Client: A phenylalanine on one of the target's helices sits among aromatic side chains from the antibody. The target is a post-transcriptional regulator from Erysipelotrichales, or possibly one domain of it, and the binder is an antibody Fv.

Target sequence: MYSINRLPKDIHFLIHSKAFEFGNEGIQKIDAQDIKDYLYNVTWKNKSELEYCDIIDDIMSLSFSVVFDYLKTKVIIEAKNKNISDFNDLIFK

Starting binder: VH: EVQLQQSGPELVKPGASVKMSCKASGYDFTLFSLHWVKQKPGQGLEWIGFIFELLQFYKYNEKFKGKATLTSDKSSSTAYMELSSLTSKDSAVYYCARELLHFFPLAYWGQGTTLTVSS VL: DVLMTQTPLSLPVSLGDQASISCRSSQSLLYGNGNNGFEWYLQKPGQSPKLLIYKGSNRASGVPDRFSGSGSGTDFTLKISRVEAEDLGVYYCFQTLHFPLTFGGGTKLEIK

Predicted complex (target, then binder):
Amino acid sequence: MYSINRLPKDIHFLIHSKAFEFGNEGIQKIDAQDIKDYLYNVTWKNKSELEYCDIIDDIMSLSFSVVFDYLKTKVIIEAKNKNISDFNDLIFK
Amino acid sequence: EVQLQQSGPELVKPGASVKMSCKASGYDFTLFSLHWVKQKPGQGLEWIGFIFELLQFYKYNEKFKGKATLTSDKSSSTAYMELSSLTSKDSAVYYCARELLHFFPLAYWGQGTTLTVSS
Amino acid sequence: DVLMTQTPLSLPVSLGDQASISCRSSQSLLYGNGNNGFEWYLQKPGQSPKLLIYKGSNRASGVPDRFSGSGSGTDFTLKISRVEAEDLGVYYCFQTLHFPLTFGGGTKLEIK
């Protein structure tokens, strides 16, 4: 079991590799922090420990569409001053 | 009422470039991704890419990098697609489409722009 | 790229028949809380595609309830309980989970 609050260095490298895979041709890019934000606020919400293989699986199974939809919704909510519970409803339902 | 009005048909020679437009109305242009789709005559649909204006975010299908260039003008709520170095393989109907909200269901479609590339 | 395989390629029917169209993806389209990045579109002759089903099974606004979508992961089905003349055209499946976004090859629903 690994604490998600203290991820190993190779997991951080994997997150950076995932961000590189998602690449884009615009001013705004998806970076490792965007992926971390998704993982902590969505995938690992209400979790504190995971098996190492589950951490890898969660990262490797991320799709561009899911991460981008999260980022898009977050930016729209921030522009409209919506609270975090509204944000979760927009993402998951 | 959400509407996407595309520019008229184009007849061009090989090697030229063309820039087609998709004018959006009835919604805030900046808050929804706008997609482009290609359909060759008698064939299926092929996704080209999208733009999300609020973030100035552009994503292309790798097949169309170097062929298609997506731009937009926020003040006129108009998206553009330029196709360069045209060949007969580029002859198709090109659609713009707006996502509904989550996971990009393409709920609203333009009428299509027919491009014919002939020598 | 995710390959979307539709069957059949052509589906001849009589008006009033039930029709069933299949789409199989080369990768799972399941994400998050049991949603699928999967859609059905109808393109009638001379028209733009029209959204019918999103997230695998949700009917879009204005789509009659004779259309139903089912399936999850890699196997999806569109059923039309009683085919009407306005249902004729080409049906496309579409996945929105993996880049590049990809359509199926189409299934033509036509009169016998």

What surrounds that phenylalanine?

Consultant: It is the target's Phe68, counting sequentially along each chain rather than by an antibody numbering scheme. Heavy Phe50, Phe52, Phe57 and Phe104 lie against it. Nearby, heavy Glu99 forms a salt bridge with the target's Lys72, and the light chain meets the target from Ser63 to Val66. Every structure and binding verdict here comes from computation, not measurement. Each mutant is built on and compared with the reference, the best design so far.

Client: Take isoleucine in place of heavy Tyr58, a CDR-H2 residue that grazes the target's Glu25 and Gly26. What is the predicted effect on binding?

Consultant: None. The isoleucine makes no lasting contact, and heavy Phe104 loses touch with the target's Phe68. The tyrosine ring probably contributes little. The starting design remains the reference.

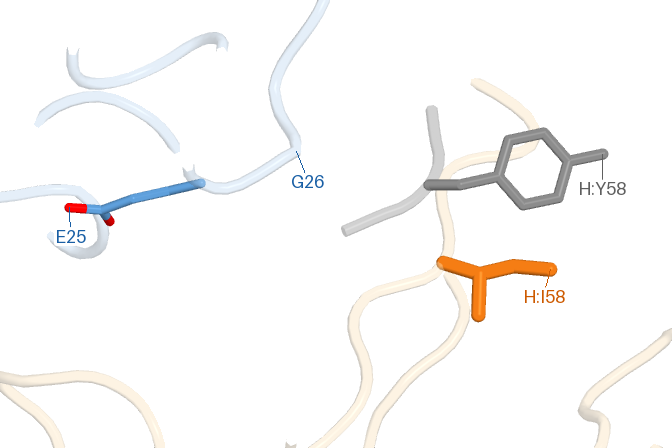
Isoleucine in place of heavy Tyr58, with the old side chain gray, the new one orange and the target's Glu25 and Gly26 blue. Only one of the repeated predictions is pictured each time, with dashes for its possible hydrogen bonds; some don't hold up in repeat predictions, and the text doesn't count them.

Client: Heavy Phe50, also in CDR-H2, rests against the target's Phe68. Would lysine in its place be expected to compromise the hold?

Consultant: Yes, severely. The complex can no longer be modelled with confidence. Lysine probably gives up ring-to-ring packing while pushing a charge into a greasy patch, not far from the target's own positive Lys72.

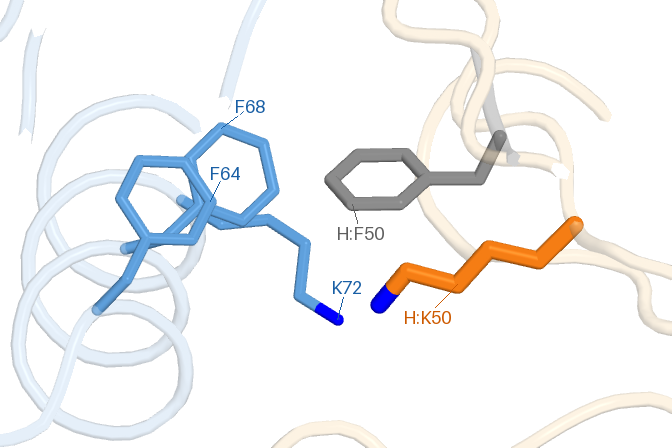
Lysine in place of heavy Phe50, with the target's Phe64, Phe68 and Lys72.

Client: True or false: arginine in place of heavy Tyr58, at the fringe of the target's Glu25 and Gly26, is predicted to bind less tightly than the reference.

Consultant: False; predicted binding is roughly equal. Arginine only skims those residues and the target's Ile27. No salt bridge with Glu25 appears, so opposite charges nearby need not pair.

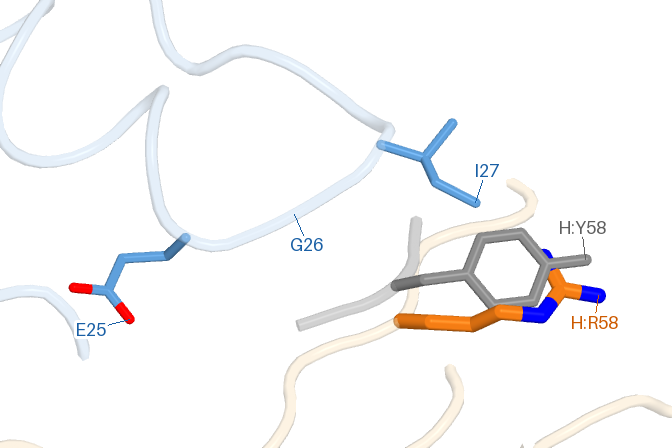
Arginine in place of heavy Tyr58, with the target's Glu25, Gly26 and Ile27.

Client: Light Asn33 in CDR-L1 has no persistent contact with the target. Give me a verdict on threonine in its place.

Consultant: Neutral, by prediction. Threonine does not engage the target either, so exchanging these small polar residues presumably leaves the interface undisturbed.

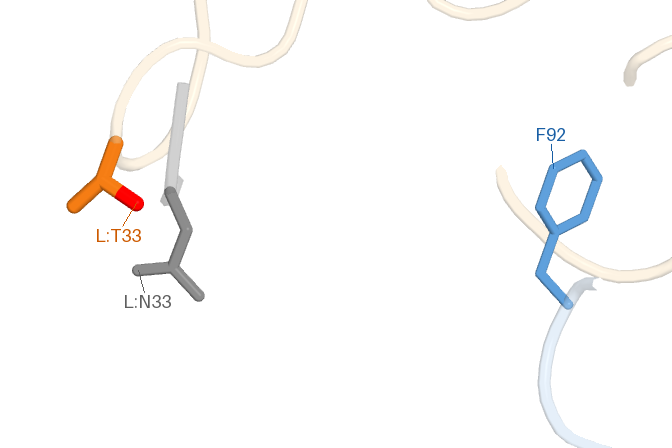
Threonine in place of light Asn33, with the target's Phe92.

Client: Would serine in place of heavy Tyr58 loosen the grip, given that ring's faint contact with the target's Glu25 and Gly26?

Consultant: Unlikely; the modelled grip stays about the same. The serine's backbone hydrogen-bonds to that of Glu25, and heavy Leu55 reaches the target's Phe68, while light Leu97 loses its bond to the target's Ser65. These shifts may cancel, and the side chain here seems to matter little.

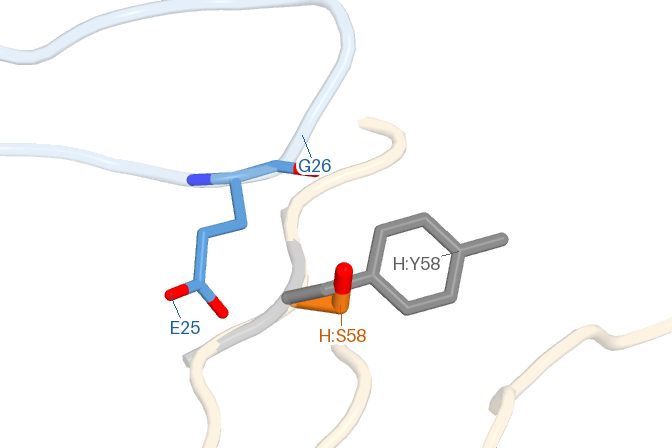
Serine in place of heavy Tyr58, with the target's Glu25 and Gly26.

Client: One mutant combines tyrosine in place of heavy Phe52, aspartate in place of light Tyr31 and arginine in place of light Thr96. On the target, Phe52 touches Phe68, Lys72 and Ile76, Tyr31 touches Val66, and Thr96 makes a backbone hydrogen bond to Ser65. True or false: it binds less tightly.

Consultant: True, as predicted, and no dependable binding arrangement emerges. A hydroxyl in a hydrophobic patch, a charge beside valine or a bulky arginine could each do harm, but their effects cannot be separated. All are discarded.

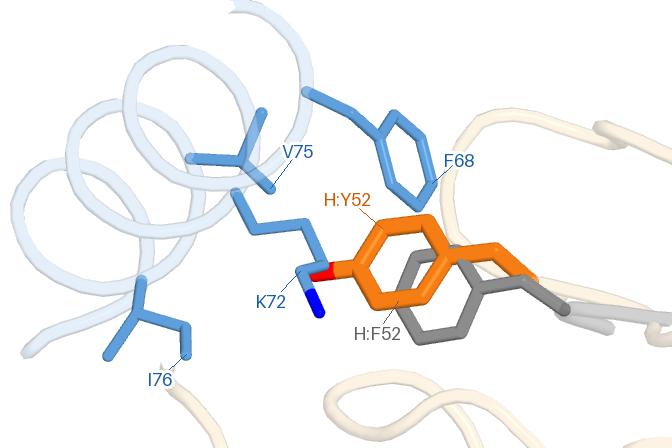
Tyrosine in place of heavy Phe52, with the target's Phe68, Lys72, Val75 and Ile76.

Client: What comes of isoleucine in place of light Leu101, a CDR-L3 residue with no regular target contact?

Consultant: Nothing, as far as predicted binding goes. Isoleucine also stays clear of the target, and its similar size and hydrophobicity probably preserve the loop.

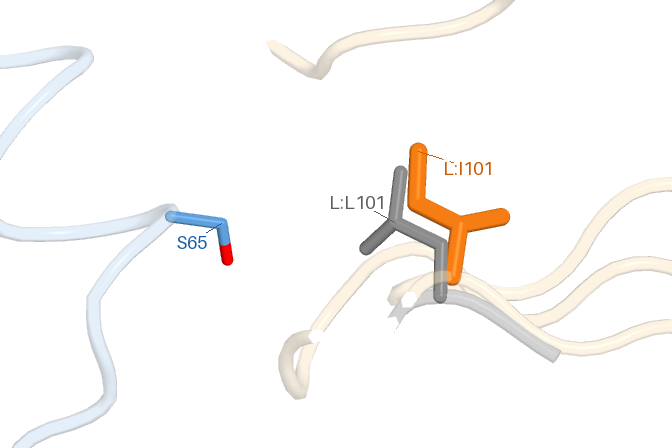
Isoleucine in place of light Leu101, with the target's Ser65.

Client: Light Leu97 in CDR-L3 lies against the target's Ser63 and makes backbone hydrogen bonds to Ser63 and Ser65. Would asparagine in its place compromise the hold?

Consultant: Yes, the predicted hold weakens. Asparagine still touches Ser63, but the hydrogen bonds disappear. It has the same backbone groups, so leucine's side chain may be what positions the loop for bonding.

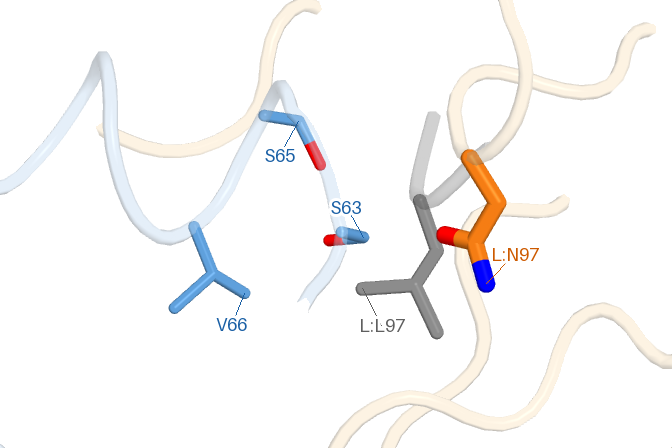
Asparagine in place of light Leu97, with the target's Ser63, Ser65 and Val66.

Client: Consider aspartate in place of heavy Gln56, tryptophan in place of heavy Tyr58 and proline in place of heavy His102. Gln56 brushes the target's Ile27, and Tyr58 its Glu25 and Gly26. His102, in CDR-H3, hydrogen-bonds to the target's Asp69 and Leu90 backbone, and nestles against Leu90 and Ile91. True or false: binding weakens.

Consultant: True; predicted binding is far weaker, with no reliable placement of the antibody. Proline might distort CDR-H3, or the new charge and bulk might upset CDR-H2. No single mutation can be blamed.

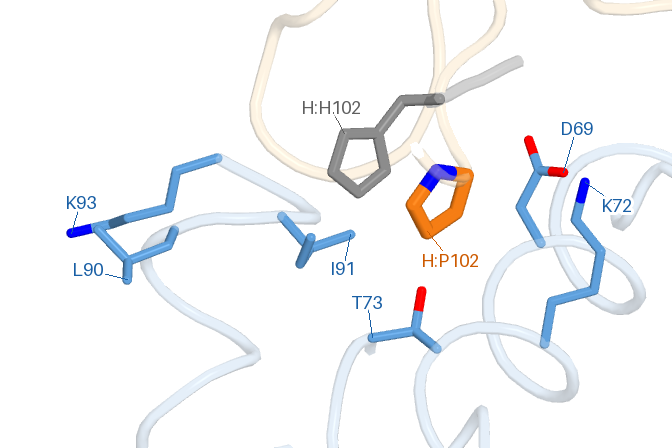
Proline in place of heavy His102, with the target's Asp69, Lys72, Thr73, Leu90, Ile91 and Lys93.

Client: Heavy Leu101 in CDR-H3 leans on the target's Leu90. What is your prediction for proline in its place?

Consultant: Unchanged. Proline trades Leu90 for a glancing contact with the target's Asp69, and heavy His102 lets go of the target's Ile91. That hydrophobic edge appears dispensable. The starting design is still the reference.

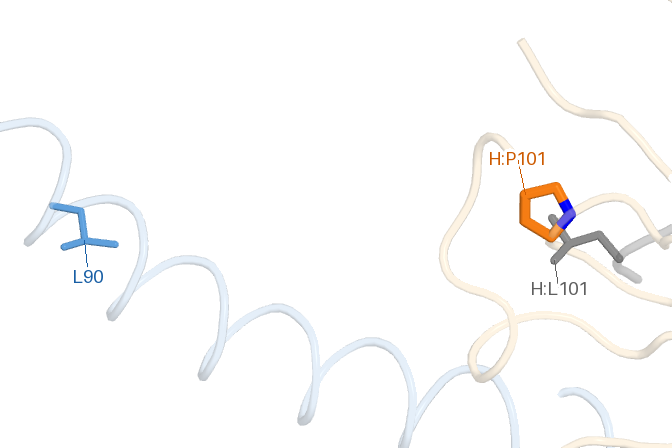
Proline in place of heavy Leu101, with the target's Leu90.

Client: Now combine asparagine in place of heavy Ser33, isoleucine in place of heavy Tyr58 and threonine in place of heavy His102. Ser33, in CDR-H1, just reaches the target's Phe68 and Lys72, Tyr58 skims Glu25 and Gly26, and His102 engages Asp69, Leu90 and Ile91. Would the hold suffer?

Consultant: Unlikely; it is predicted to tighten, and this mutant becomes the reference. Asn33 hydrogen-bonds to Lys72, plausibly because it reaches farther than serine. Ile58 settles against Glu25 and Gly26, bonding backbone to backbone with Glu25. Thr102 only grazes the target's Asp69 and Thr73, so the histidine's bonds seem expendable here. Isoleucine alone made no difference, which suggests the other mutations or the combination matter, but none earns individual credit.

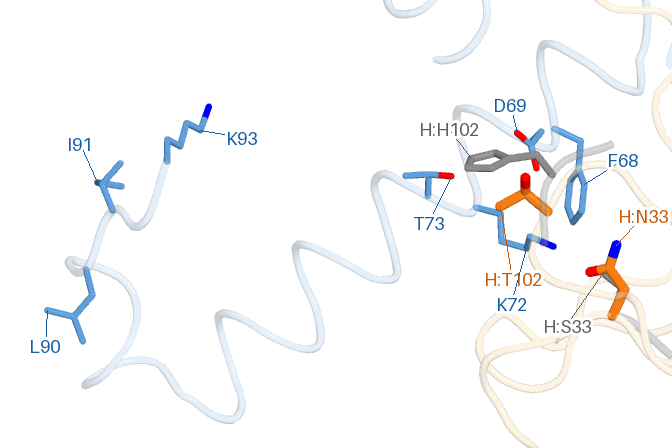
Threonine in place of heavy His102 and asparagine in place of heavy Ser33, with the target's Phe68, Asp69, Lys72, Thr73, Leu90, Ile91 and Lys93.

Client: True or false: serine in place of light Tyr31, the CDR-L1 ring against the target's Val66, binds less tightly than this reference.

Consultant: True, according to the prediction. Serine makes no stable contact. Heavy Phe103 shifts from Val66 to the target's Phe64, heavy Lys59 loses Phe64, and heavy Phe104 loses the target's Ser65. The ring probably both covers the valine and steadies neighboring contacts.

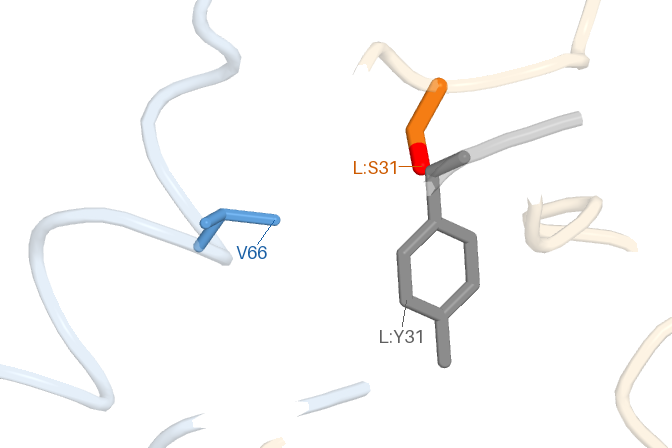
Serine in place of light Tyr31, with the target's Val66.

Client: Describe threonine in place of light Leu97, which touches the target's Ser63 and bonds through the backbone to Ser63 and Ser65.

Consultant: Decline, and the predicted drop is large. Threonine hardly reaches Ser63, and the hydrogen bonds go. Heavy Phe52 also loses the target's Ile76, heavy Lys59 its Phe64, and light Phe99 its Ser65. As with asparagine, a smaller polar side chain seems unable to seat this loop.

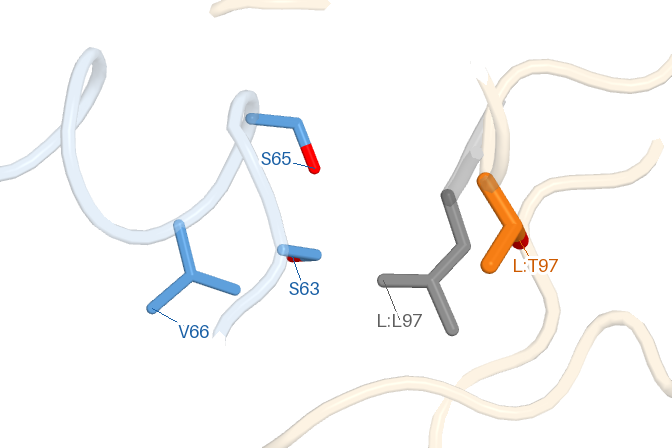
Threonine in place of light Leu97, with the target's Ser63, Ser65 and Val66.

Client: Light Phe99 in CDR-L3 now contacts the target's Phe64 and Ser65. Would methionine in its place weaken the hold?

Consultant: Unlikely; the computed hold tightens, and methionine joins the reference. It keeps only the Phe64 contact, so the contacts alone do not explain the gain. A flexible hydrophobic chain may fit that ring more comfortably.

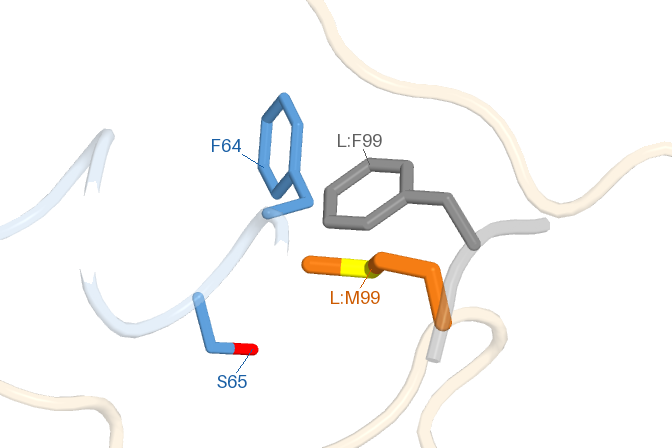
Methionine in place of light Phe99, with the target's Phe64 and Ser65.

Client: Heavy Phe103 in CDR-H3 covers the target's Ser65, Val66 and Asp69, with a backbone hydrogen bond to Asp69. True or false: glycine in its place binds less tightly.

Consultant: True; predicted binding falls. The hydrogen bond survives, but the packing vanishes with the ring. Glycine probably leaves that surface uncovered and may make the loop floppier.

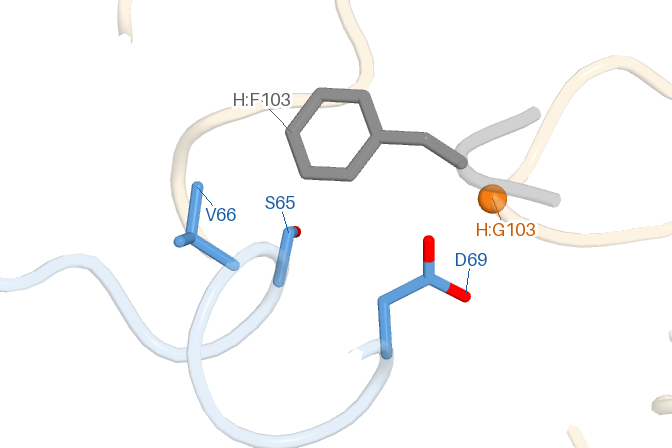
Glycine in place of heavy Phe103, with the target's Ser65, Val66 and Asp69.

Client: What verdict fits phenylalanine in place of heavy Leu31, which meets the target's Ile76 and Lys80 from CDR-H1?

Consultant: Equivalent, in predicted binding. The ring keeps those contacts and adds the target's Ala79, but leucine apparently covers the patch well enough, and it stays.

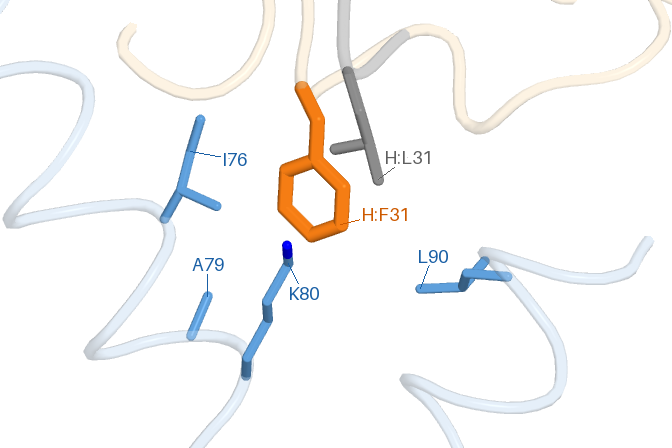
Phenylalanine in place of heavy Leu31, with the target's Ile76, Ala79, Lys80 and Leu90.

Client: Light Gly37 in CDR-L1 makes no sustained contact with the target. Would tyrosine in its place compromise the hold?

Consultant: Unlikely; the predicted hold strengthens, making this the new reference. Tyrosine reaches the target's Val66, probably filling space glycine left empty. CDR-H3 adjusts too: heavy Phe103 gives up its packing against the target's Ser65, Val66 and Asp69, heavy Thr102 and Phe104 settle against Asp69, and heavy Leu101 gains a backbone hydrogen bond to the target's Lys72.

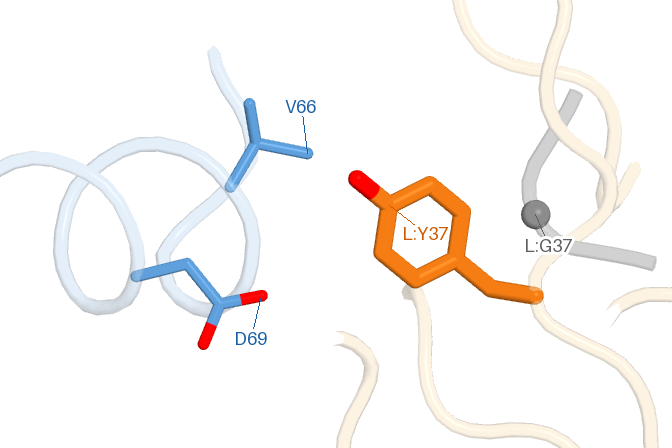
Tyrosine in place of light Gly37, with the target's Val66 and Asp69.

Client: Which design is best overall?

Consultant: That one, carrying heavy Asn33, Ile58 and Thr102 with light Tyr37 and Met99. It is predicted to bind far better than the start, though its interface is modelled with only moderate confidence.

Final binder: VH: EVQLQQSGPELVKPGASVKMSCKASGYDFTLFNLHWVKQKPGQGLEWIGFIFELLQFIKYNEKFKGKATLTSDKSSSTAYMELSSLTSKDSAVYYCARELLTFFPLAYWGQGTTLTVSS VL: DVLMTQTPLSLPVSLGDQASISCRSSQSLLYGNGNNYFEWYLQKPGQSPKLLIYKGSNRASGVPDRFSGSGSGTDFTLKISRVEAEDLGVYYCFQTLHMPLTFGGGTKLEIK

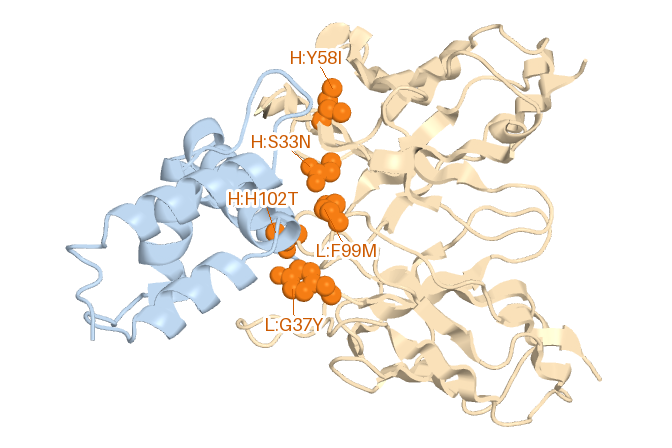
The final complex, with the target pale blue, the binder pale orange and side chains that differ from the start as orange spheres.

Client: What does this target want from a binder?

Consultant: The predictions favor hydrophobic cover along its helix. Heavy Phe50, Phe52 and Phe57 surround the target's Phe68, light Met99 meets its Phe64, and heavy Leu31, Leu54 and Leu55 spread over its Leu71, Val75 and Ile76. The target's Val66 suits aromatic neighbors, light Tyr31 and Tyr37. Light Leu97 appears to position CDR-L3 for backbone bonds to the target's Ser63 and Ser65.

Charged partners complete the modelled site: heavy Glu99 for the target's Lys72, heavy Asp28 for its Lys80 and heavy Lys65 for its Glu25, though none is tested by mutation. Heavy positions 31, 58 and 101 and light positions 33 and 101 tolerate the single mutations tried.

The predictions argue against lysine at heavy 50, small polar residues at light 31 or 97, and glycine at heavy 103. They favor filling the space beside the target's Val66, while an extra contact at the rim need not help.